The starting design is a helical minibinder of 81 residues, set against a TonB C-terminal domain-containing protein from Gammaproteobacteria.

Starting design: NSLLYKLLEIMRMSDEAFVEIIKSPEFEDFLMEAYGDDEETARRLAKVFLRKVEEAKSEEEKHKLLSKIKVMYQAGLLAQQ

Target: MTASGLLWLLLAAAPASVADADDAKRVDAMMCGPATEIFLPDNQIAANLRLEHLQYMSPGDPCGRNFDHDEIKLLYERVKAIAASSFADSRGEFGVMVRYELAAGSPLGFEMQTRSAPEAEKERLGRFYDAAKEVKAFRPSVGTVHVVMEYSIAPSTAPAAAGK

Predicted starting complex, target first:
């Protein structure tokens, strides 16, 4: 073994040590993560309406450094009001999930899915869809923001809204 | 399979179920696709994620860490759209 061999062995160990430190630092950066901890509103919106999940994220800003939390809250409040109005007299037990996609200069992106929705709820879901798709929503100054909401609806004990 | 269903599935996973995702080839494939890593790097980084979870000092810290990893995973899936 020459002195060069000993130096080479130290360099080999140093690369492994440097790679571990770099890996840990990179993993920490990947996990700076925003969103699900930011605003947790009252989950029980009405006797028969519960918020199961509220989540928001940005693929181009995964750490959420540029989120407008007040605007996201306003969006949620508007969708919550639409859900409360739409499902007040529901008789089924089902879920409604929505995803908004918000980007500067773009039309509002909107996706809705249901879970266990009975046919009897079709018109209520249609009214919810139409109103939620057109909700007043902010646009971020940069990138794209996704807002995901899941509502669960239980059978209402309220008297039927016969006037409609 | 809509993207919304996938995001919700991840959000609903128990901590134990999500740890199994991190251990799986699916998580390595995700790192390769979302972050452009080669297979060796992705495998190495997946081990770092697991080590951080295993070294968590409490169940509360473990849960917070797993929640951050879930959000990272979801954000990466959105970026691939």
């Amino acid at each position: 073994m020459t002195a060069s061999g000993l130096l080479w062995l130290l360099l080999a160990a140093a690369p492994a040590s440097v790679a571990d430190a770099d890996d840990a630092k990179r993993v920490d950066a990947m996990m700076c993560g925003p969103a699900t901890e930011i605003f947790l509103p009252d989950n029980q919106i009405a006797a028969n309406l519960r918020l199961e999940h509220l989540q928001y994220m940005s693929p181009g800003d995964p750490c959420g450094r540029n989120f407008d939390h007040d605007e996201i809250k306003l969006l949620y409040e508007r969708v919550k009001a639409i859900a409360a109005s739409s499902f007040a007299d529901s008789r089924g037990e089902f879920g409604v999930m929505v995803r908004y996609e918000l980007a500067a200069g773009s039309p509002l992106g909107f996706e809705m899915q249901t879970r266990s929705a009975p046919e009897a709820e079709k018109e209520r879901l249609g009214r919810f869809y139409d109103a939620a798709k057109e909700v007043k929503a902010f646009r971020p100054s940069v990138g794209t923001v996704h807002v995901v909401m899941e509502y669960s609806i239980a059978p209402s004990t309220a008297p039927a809204a016969a006037g409609k | 399979n809509s993207l919304l269903y996938k995001l919700l599935e991840i959000m609903r996973m128990s901590d134990e179920a999500f740890v199994e995702i991190i251990k799986s080839p699916e998580f390595e494939d995700f790192l390769m696709e979302a972050y452009g890593d080669d297979e060796e790097t992705a495998r190495r980084l997946a081990k770092v994620f697991l080590r951080k979870v295993e070294e968590a000092k409490s169940e509360e810290e473990k849960h917070k860490l797993l929640s951050k990893i879930k959000v990272m995973y979801q954000a990466g899936l959105l970026a691939q759209q």

Every structure and binding effect described here comes from computation, not from measurement.

The binder spans two surfaces. Its helix 1 lies across the target's strands, around M97 and V148, while its helix 4 follows the target helix carrying D23, V27 and M30. Binder helix 5 reaches from target M31 to Q55, M57 and P59. Each mutant is compared with the parent, meaning the best design so far, and all swaps are in the binder.

The first mutant is L45R+L65F. In the parent, L45 rests against target D23 and R26, and L65 against target M31. The predicted effect is negative. R45 forms a salt bridge with D23 but also brings its positive charge near R26, which loses its bridge to binder D37. F65 still touches M31. Repulsion from R26 may outweigh the new pairing, although the larger ring at 65 could contribute.

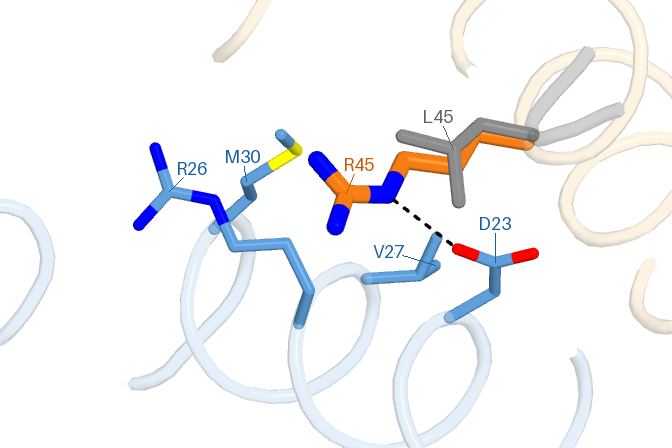
L45R, with the old side chain in gray, the new one in orange, and target D23, R26, V27 and M30 in blue. The close-ups each come from a single predicted structure, whose polar contacts are dashed; the description keeps to bonds found in a majority of the models.

L4Y+R44G changes a leucine nestled among target M97, V98, R99, E111, M112, Q113 and V148, along with an arginine that pairs with target D23. Predicted affinity is lower. Y4 retains only M97, R99 and Q113, G44 just grazes D23, and binder S2 loses its hydrogen bond to target E111. A poorly seated tyrosine could be responsible, as could the glycine, which removes a salt bridge and tends to loosen helices.

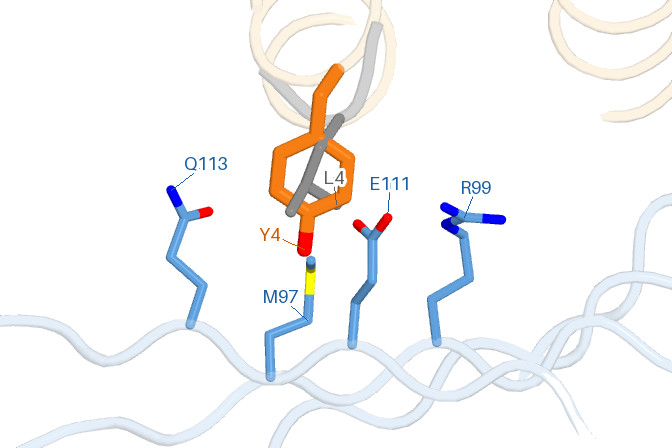
L4Y near target M97, R99, E111 and Q113, with the old binder overlaid on the new pose.

R44Y alone puts an aromatic ring in place of that arginine beside target D23. It is predicted to diminish binding. The tyrosine still leans on D23 and adds a hydrogen bond to target D20, but the salt bridge is gone, and binder L45 loses touch with target R26. This acidic spot seems to prefer a positive partner to a neutral hydrogen-bond donor.

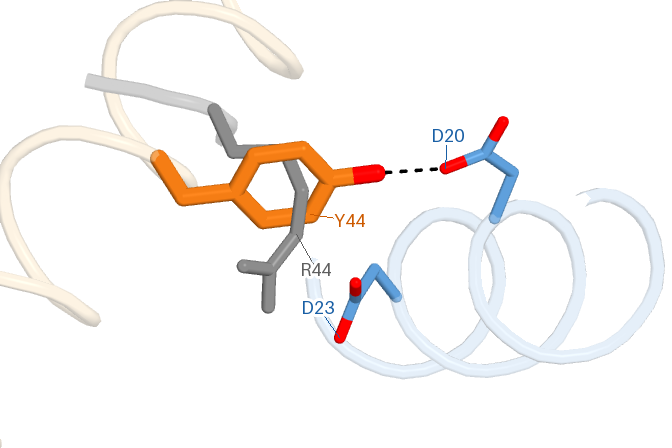
R44Y beside target D20 and D23.

Q74M+L78E alters helix 5, where Q74 hydrogen-bonds to target Q55 and touches M57, and L78 lies against target M57, P59 and H146. The result is a large predicted loss. Neither new residue keeps a steady contact, and even binder L4 slips away from target M97 and V98. A charge on the largely nonpolar patch under position 78 might unsettle the pose, but this mutant cannot separate the two swaps.

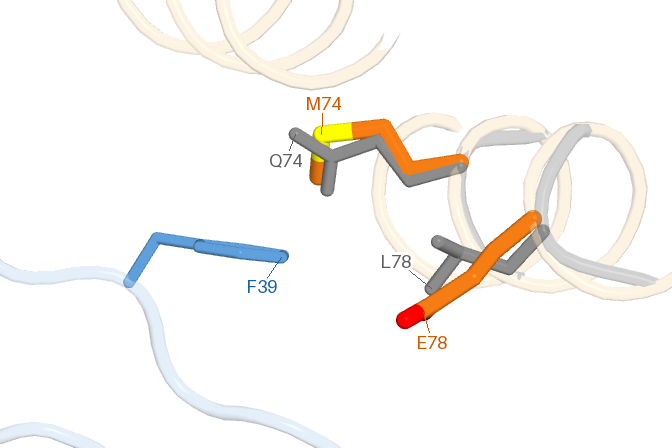
Q74M+L78E with target F39, the old binder overlaid on the new pose.

I69K replaces an isoleucine that sits against target M31. Predicted affinity is much lower. The lysine still reaches M31, so the contacts alone do not explain the drop. One possibility is the cost of partly burying a charge: lysine's carbon chain can touch a methionine, but its tip needs water or a polar partner.

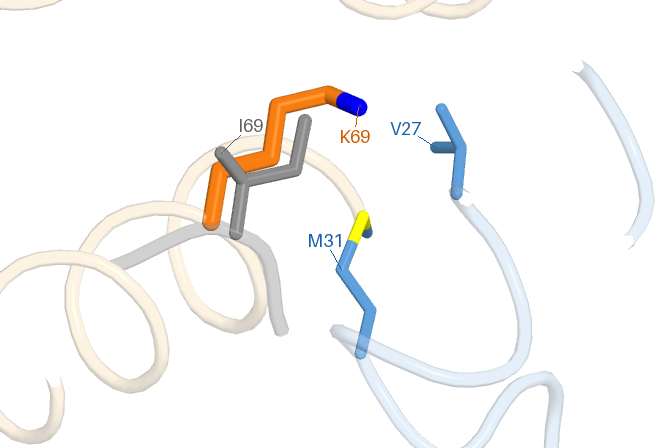
I69K beside target V27 and M31.

In S2Y+M11T, the outgoing serine hydrogen-bonds to target E111, and the outgoing methionine lies over target H53 and Q55. Together the swaps bring a predicted loss. Y2 finds no lasting partner, while T11 keeps H53 and makes a hydrogen bond to Q55. The missing bond to E111, the smaller nonpolar surface at 11, or both may account for the result.

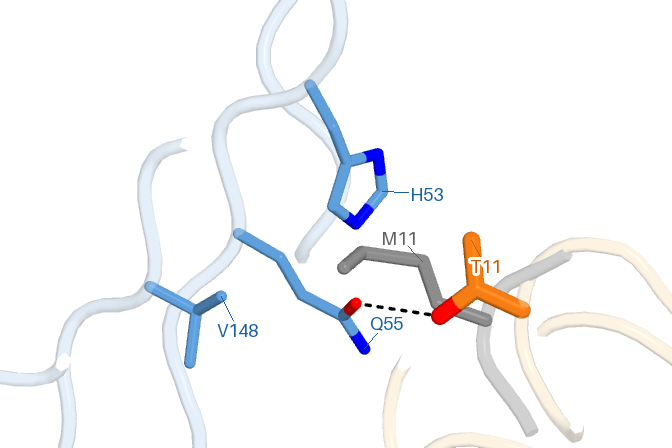
M11T with target H53, Q55 and V148.

Y5E+K52R involves both surfaces. Y5 touches target M97 and Q113 and hydrogen-bonds to the backbone of T114, while K52 runs past target V27 and M31 to pair with D28. This mutant is predicted to boost binding, and it becomes the parent. R52 keeps the D28 salt bridge and trades the nonpolar contacts for a hydrogen bond to the backbone of target A24. E5 only brushes Q113, which now hydrogen-bonds to binder S2. Arginine's ability to engage several partners at once may help, but neither swap can be credited alone.

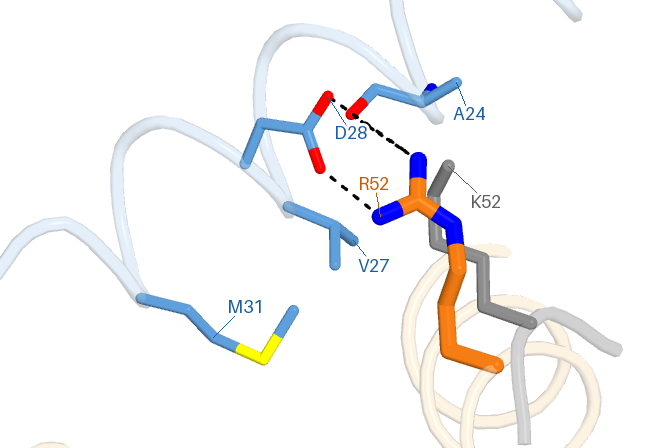
K52R among target A24, V27, D28 and M31.

K64R+A75L changes a lysine with no regular target contact and an alanine that touches target P59. The predicted effect is strongly negative. R64 remains unengaged, and L75 spreads over target M57, S58 and P59. Elsewhere, binder L4 loses target R99 and binder V71 loses target T36. The bulkier leucine may prop the binder away from its former seat, though the pair leaves the cause open.

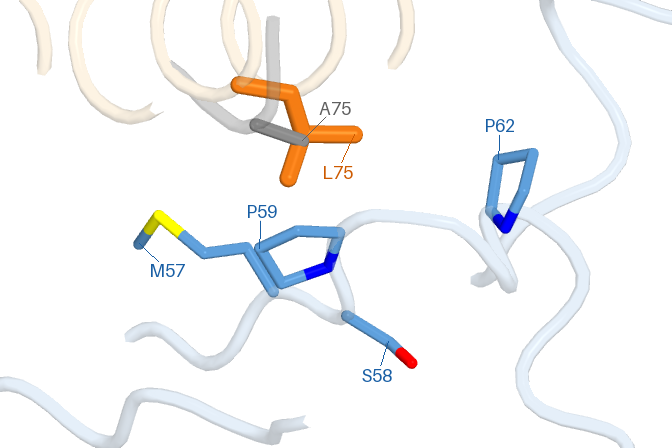
A75L with target M57, S58, P59 and P62.

L4F+L78E replaces two leucines, one in the strand site around target M97 and Q113, the other against target M57, P59 and H146. It is predicted to diminish binding sharply. Neither replacement stays in contact with the target, and binder M11 loses target Q55 and V148. Both mutants containing L78E show a similar disruption, which casts suspicion on the glutamate without isolating it.

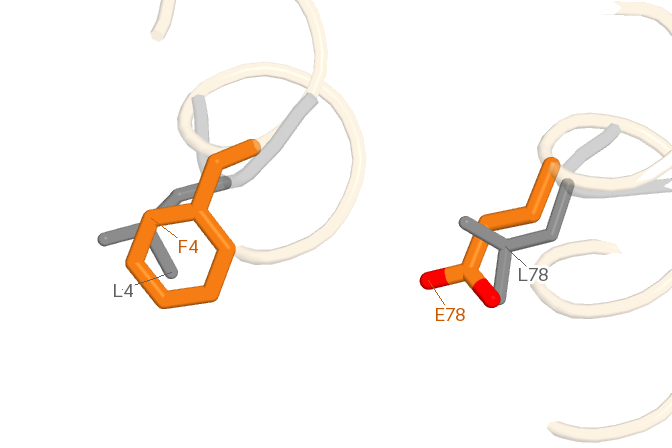
L4F+L78E, with the old binder overlaid on the new pose and no target residue near enough to draw.

Q74M by itself removes the amide that hydrogen-bonds to target Q55, next to M57. Predicted affinity is higher, so the swap joins Y5E+K52R in the parent. M74 lies against both Q55 and M57. Binder M72 also gains contact with target P62, and binder A75 makes a backbone-to-backbone hydrogen bond with target G60. A flexible nonpolar chain apparently lets helix 5 settle against this loop. That points further toward L78E as the trouble in Q74M+L78E, although the parent was different then.

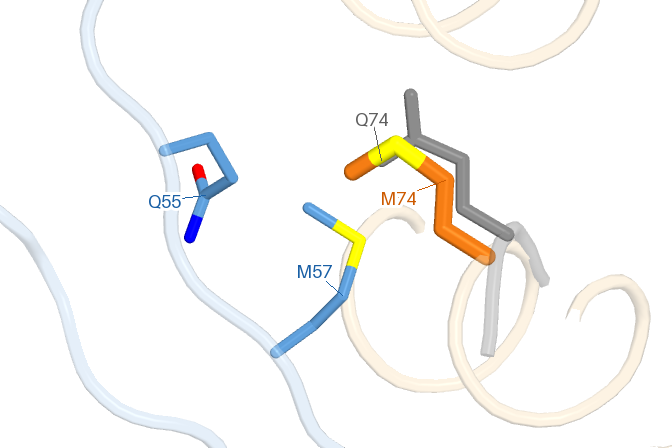
Q74M beside target Q55 and M57.

K64R on its own revisits the lysine that has no steady partner on the target. Predicted binding is essentially unchanged, and the parent keeps its lysine. The arginine only skims target E37, and the new contacts with target P62 and G60 drop out at no evident cost. Position 64 appears peripheral, making A75L the likelier source of the earlier predicted loss.

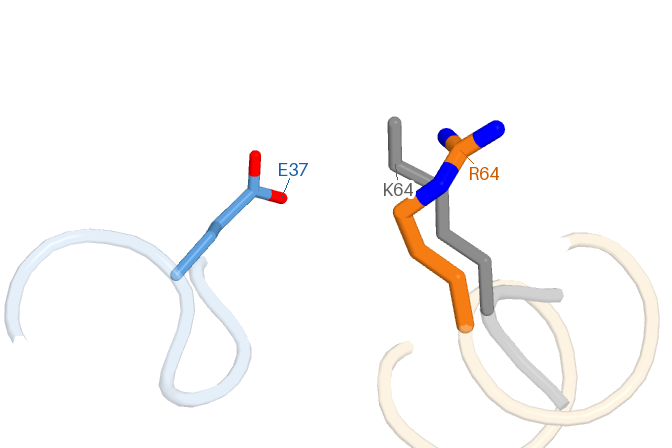
K64R near target E37.

L8E puts a carboxylate where a leucine covers target M97 and V148. A large predicted loss follows. E8 keeps M97 and forms a salt bridge with target R115, but it gives up V148 and sits near the negative target E150. Binder S2 also loses its hydrogen bonds to target E111 and Q113. The salt bridge probably cannot repay the lost nonpolar cover and the repulsion, a reminder to check every neighbor of a new charge.

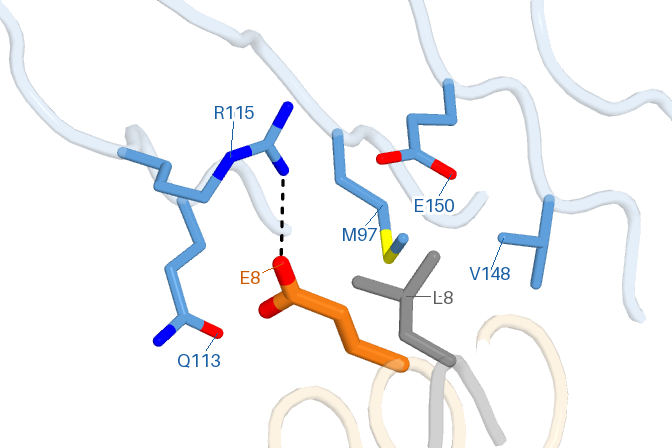
L8E among target M97, Q113, R115, V148 and E150.

R43E reverses the charge of a helix 4 residue that makes no consistent contact with the target. The predicted effect is neutral, and the swap is not kept. E43 is equally unengaged, so charge seems to matter little here, even directly beside binder R44.

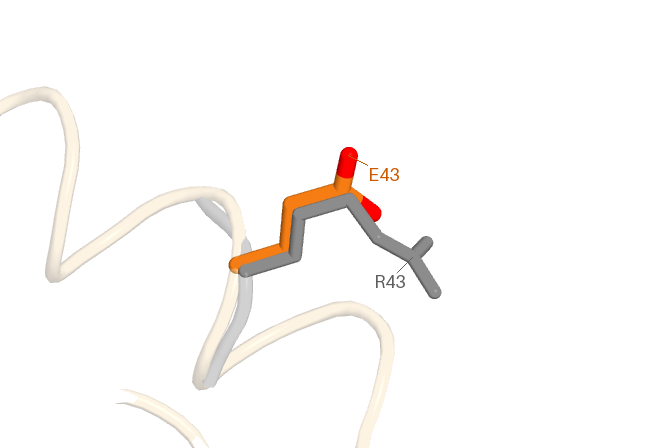
R43E, with no target residue close enough to show.

L78S shortens the side chain that meets target M57, P59 and H146. Predicted affinity stays about level, and the leucine remains in the parent. S78 holds only H146, and the binder's contacts with target P62 and G60 lapse, while binder L7 gains target V148. Leucine's bulk therefore seems dispensable. If L78E drives the earlier predicted losses, the likely cause is the arrival of a charged glutamate more than the departure of leucine.

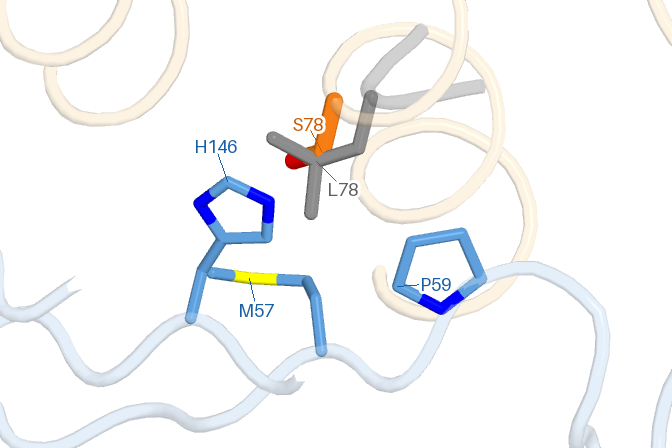
L78S with target M57, P59 and H146.

L4F alone enlarges the leucine that sits among target M97 to R99, E111 to Q113 and V148, with a backbone hydrogen bond to E111. There is little predicted change, and the parent stands. F4 occupies much the same site, though without V148 or that hydrogen bond. The site can evidently accommodate a ring, so size at position 4 is unlikely to explain the L4F+L78E or L4Y+R44G result by itself.

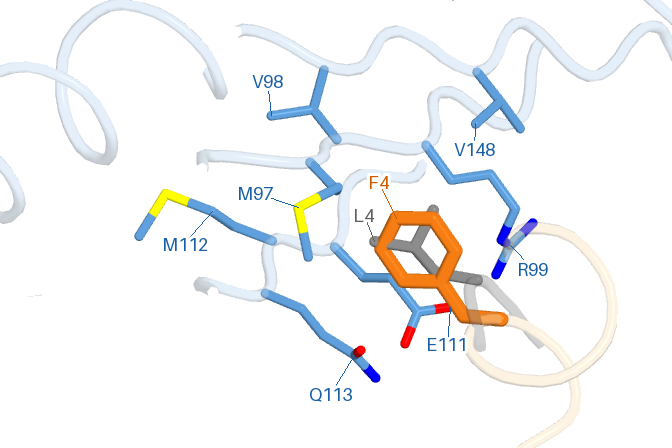
L4F among target M97, V98, R99, E111, M112, Q113 and V148.

The best design overall is Y5E+K52R+Q74M. Its predicted affinity is much higher than that of the start, and its interface is modelled with confidence.

Final design: NSLLEKLLEIMRMSDEAFVEIIKSPEFEDFLMEAYGDDEETARRLAKVFLRRVEEAKSEEEKHKLLSKIKVMYMAGLLAQQ

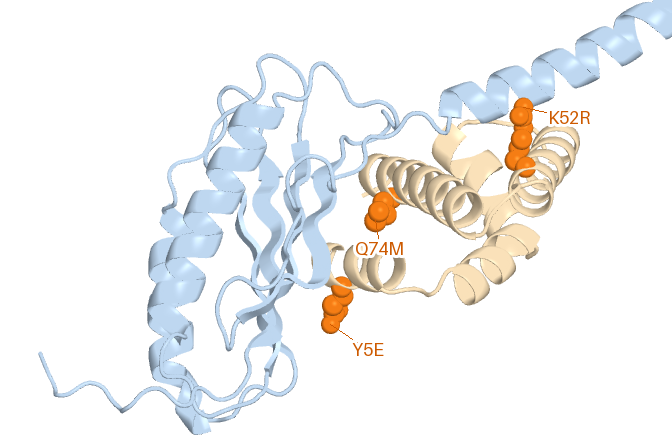
The whole final complex, with the target in pale blue, the binder in pale orange, and the Y5E, K52R and Q74M side chains as orange spheres.

On the target's strands, the predictions favor nonpolar cover from helix 1: leucine or phenylalanine at binder position 4, and leucine at 8 over target M97 and V148. Around these, the best design keeps S2 for hydrogen bonds, M11 against target H53 and Q55, and R12 paired with target E150.

Along the target helix, they favor a nonpolar center with charged edges. Binder L45, F49, L65, I69 and M72 cover target V27, M30 and M31, while binder R44, R52 and D37 pair with target D23, D28 and R26, respectively. Near target Q55, M57 and the following loop, they favor methionine at binder position 74, probably a small residue at 75, and an uncharged one at 78, where leucine and serine fare alike.

Above all, the predictions argue against glutamate at binder position 8, lysine at 69 and probably glutamate at 78, each of which places a charge on nonpolar target surface. They also disfavor giving up the positive charge at 44 and, less certainly, adding one at 45 beside target R26.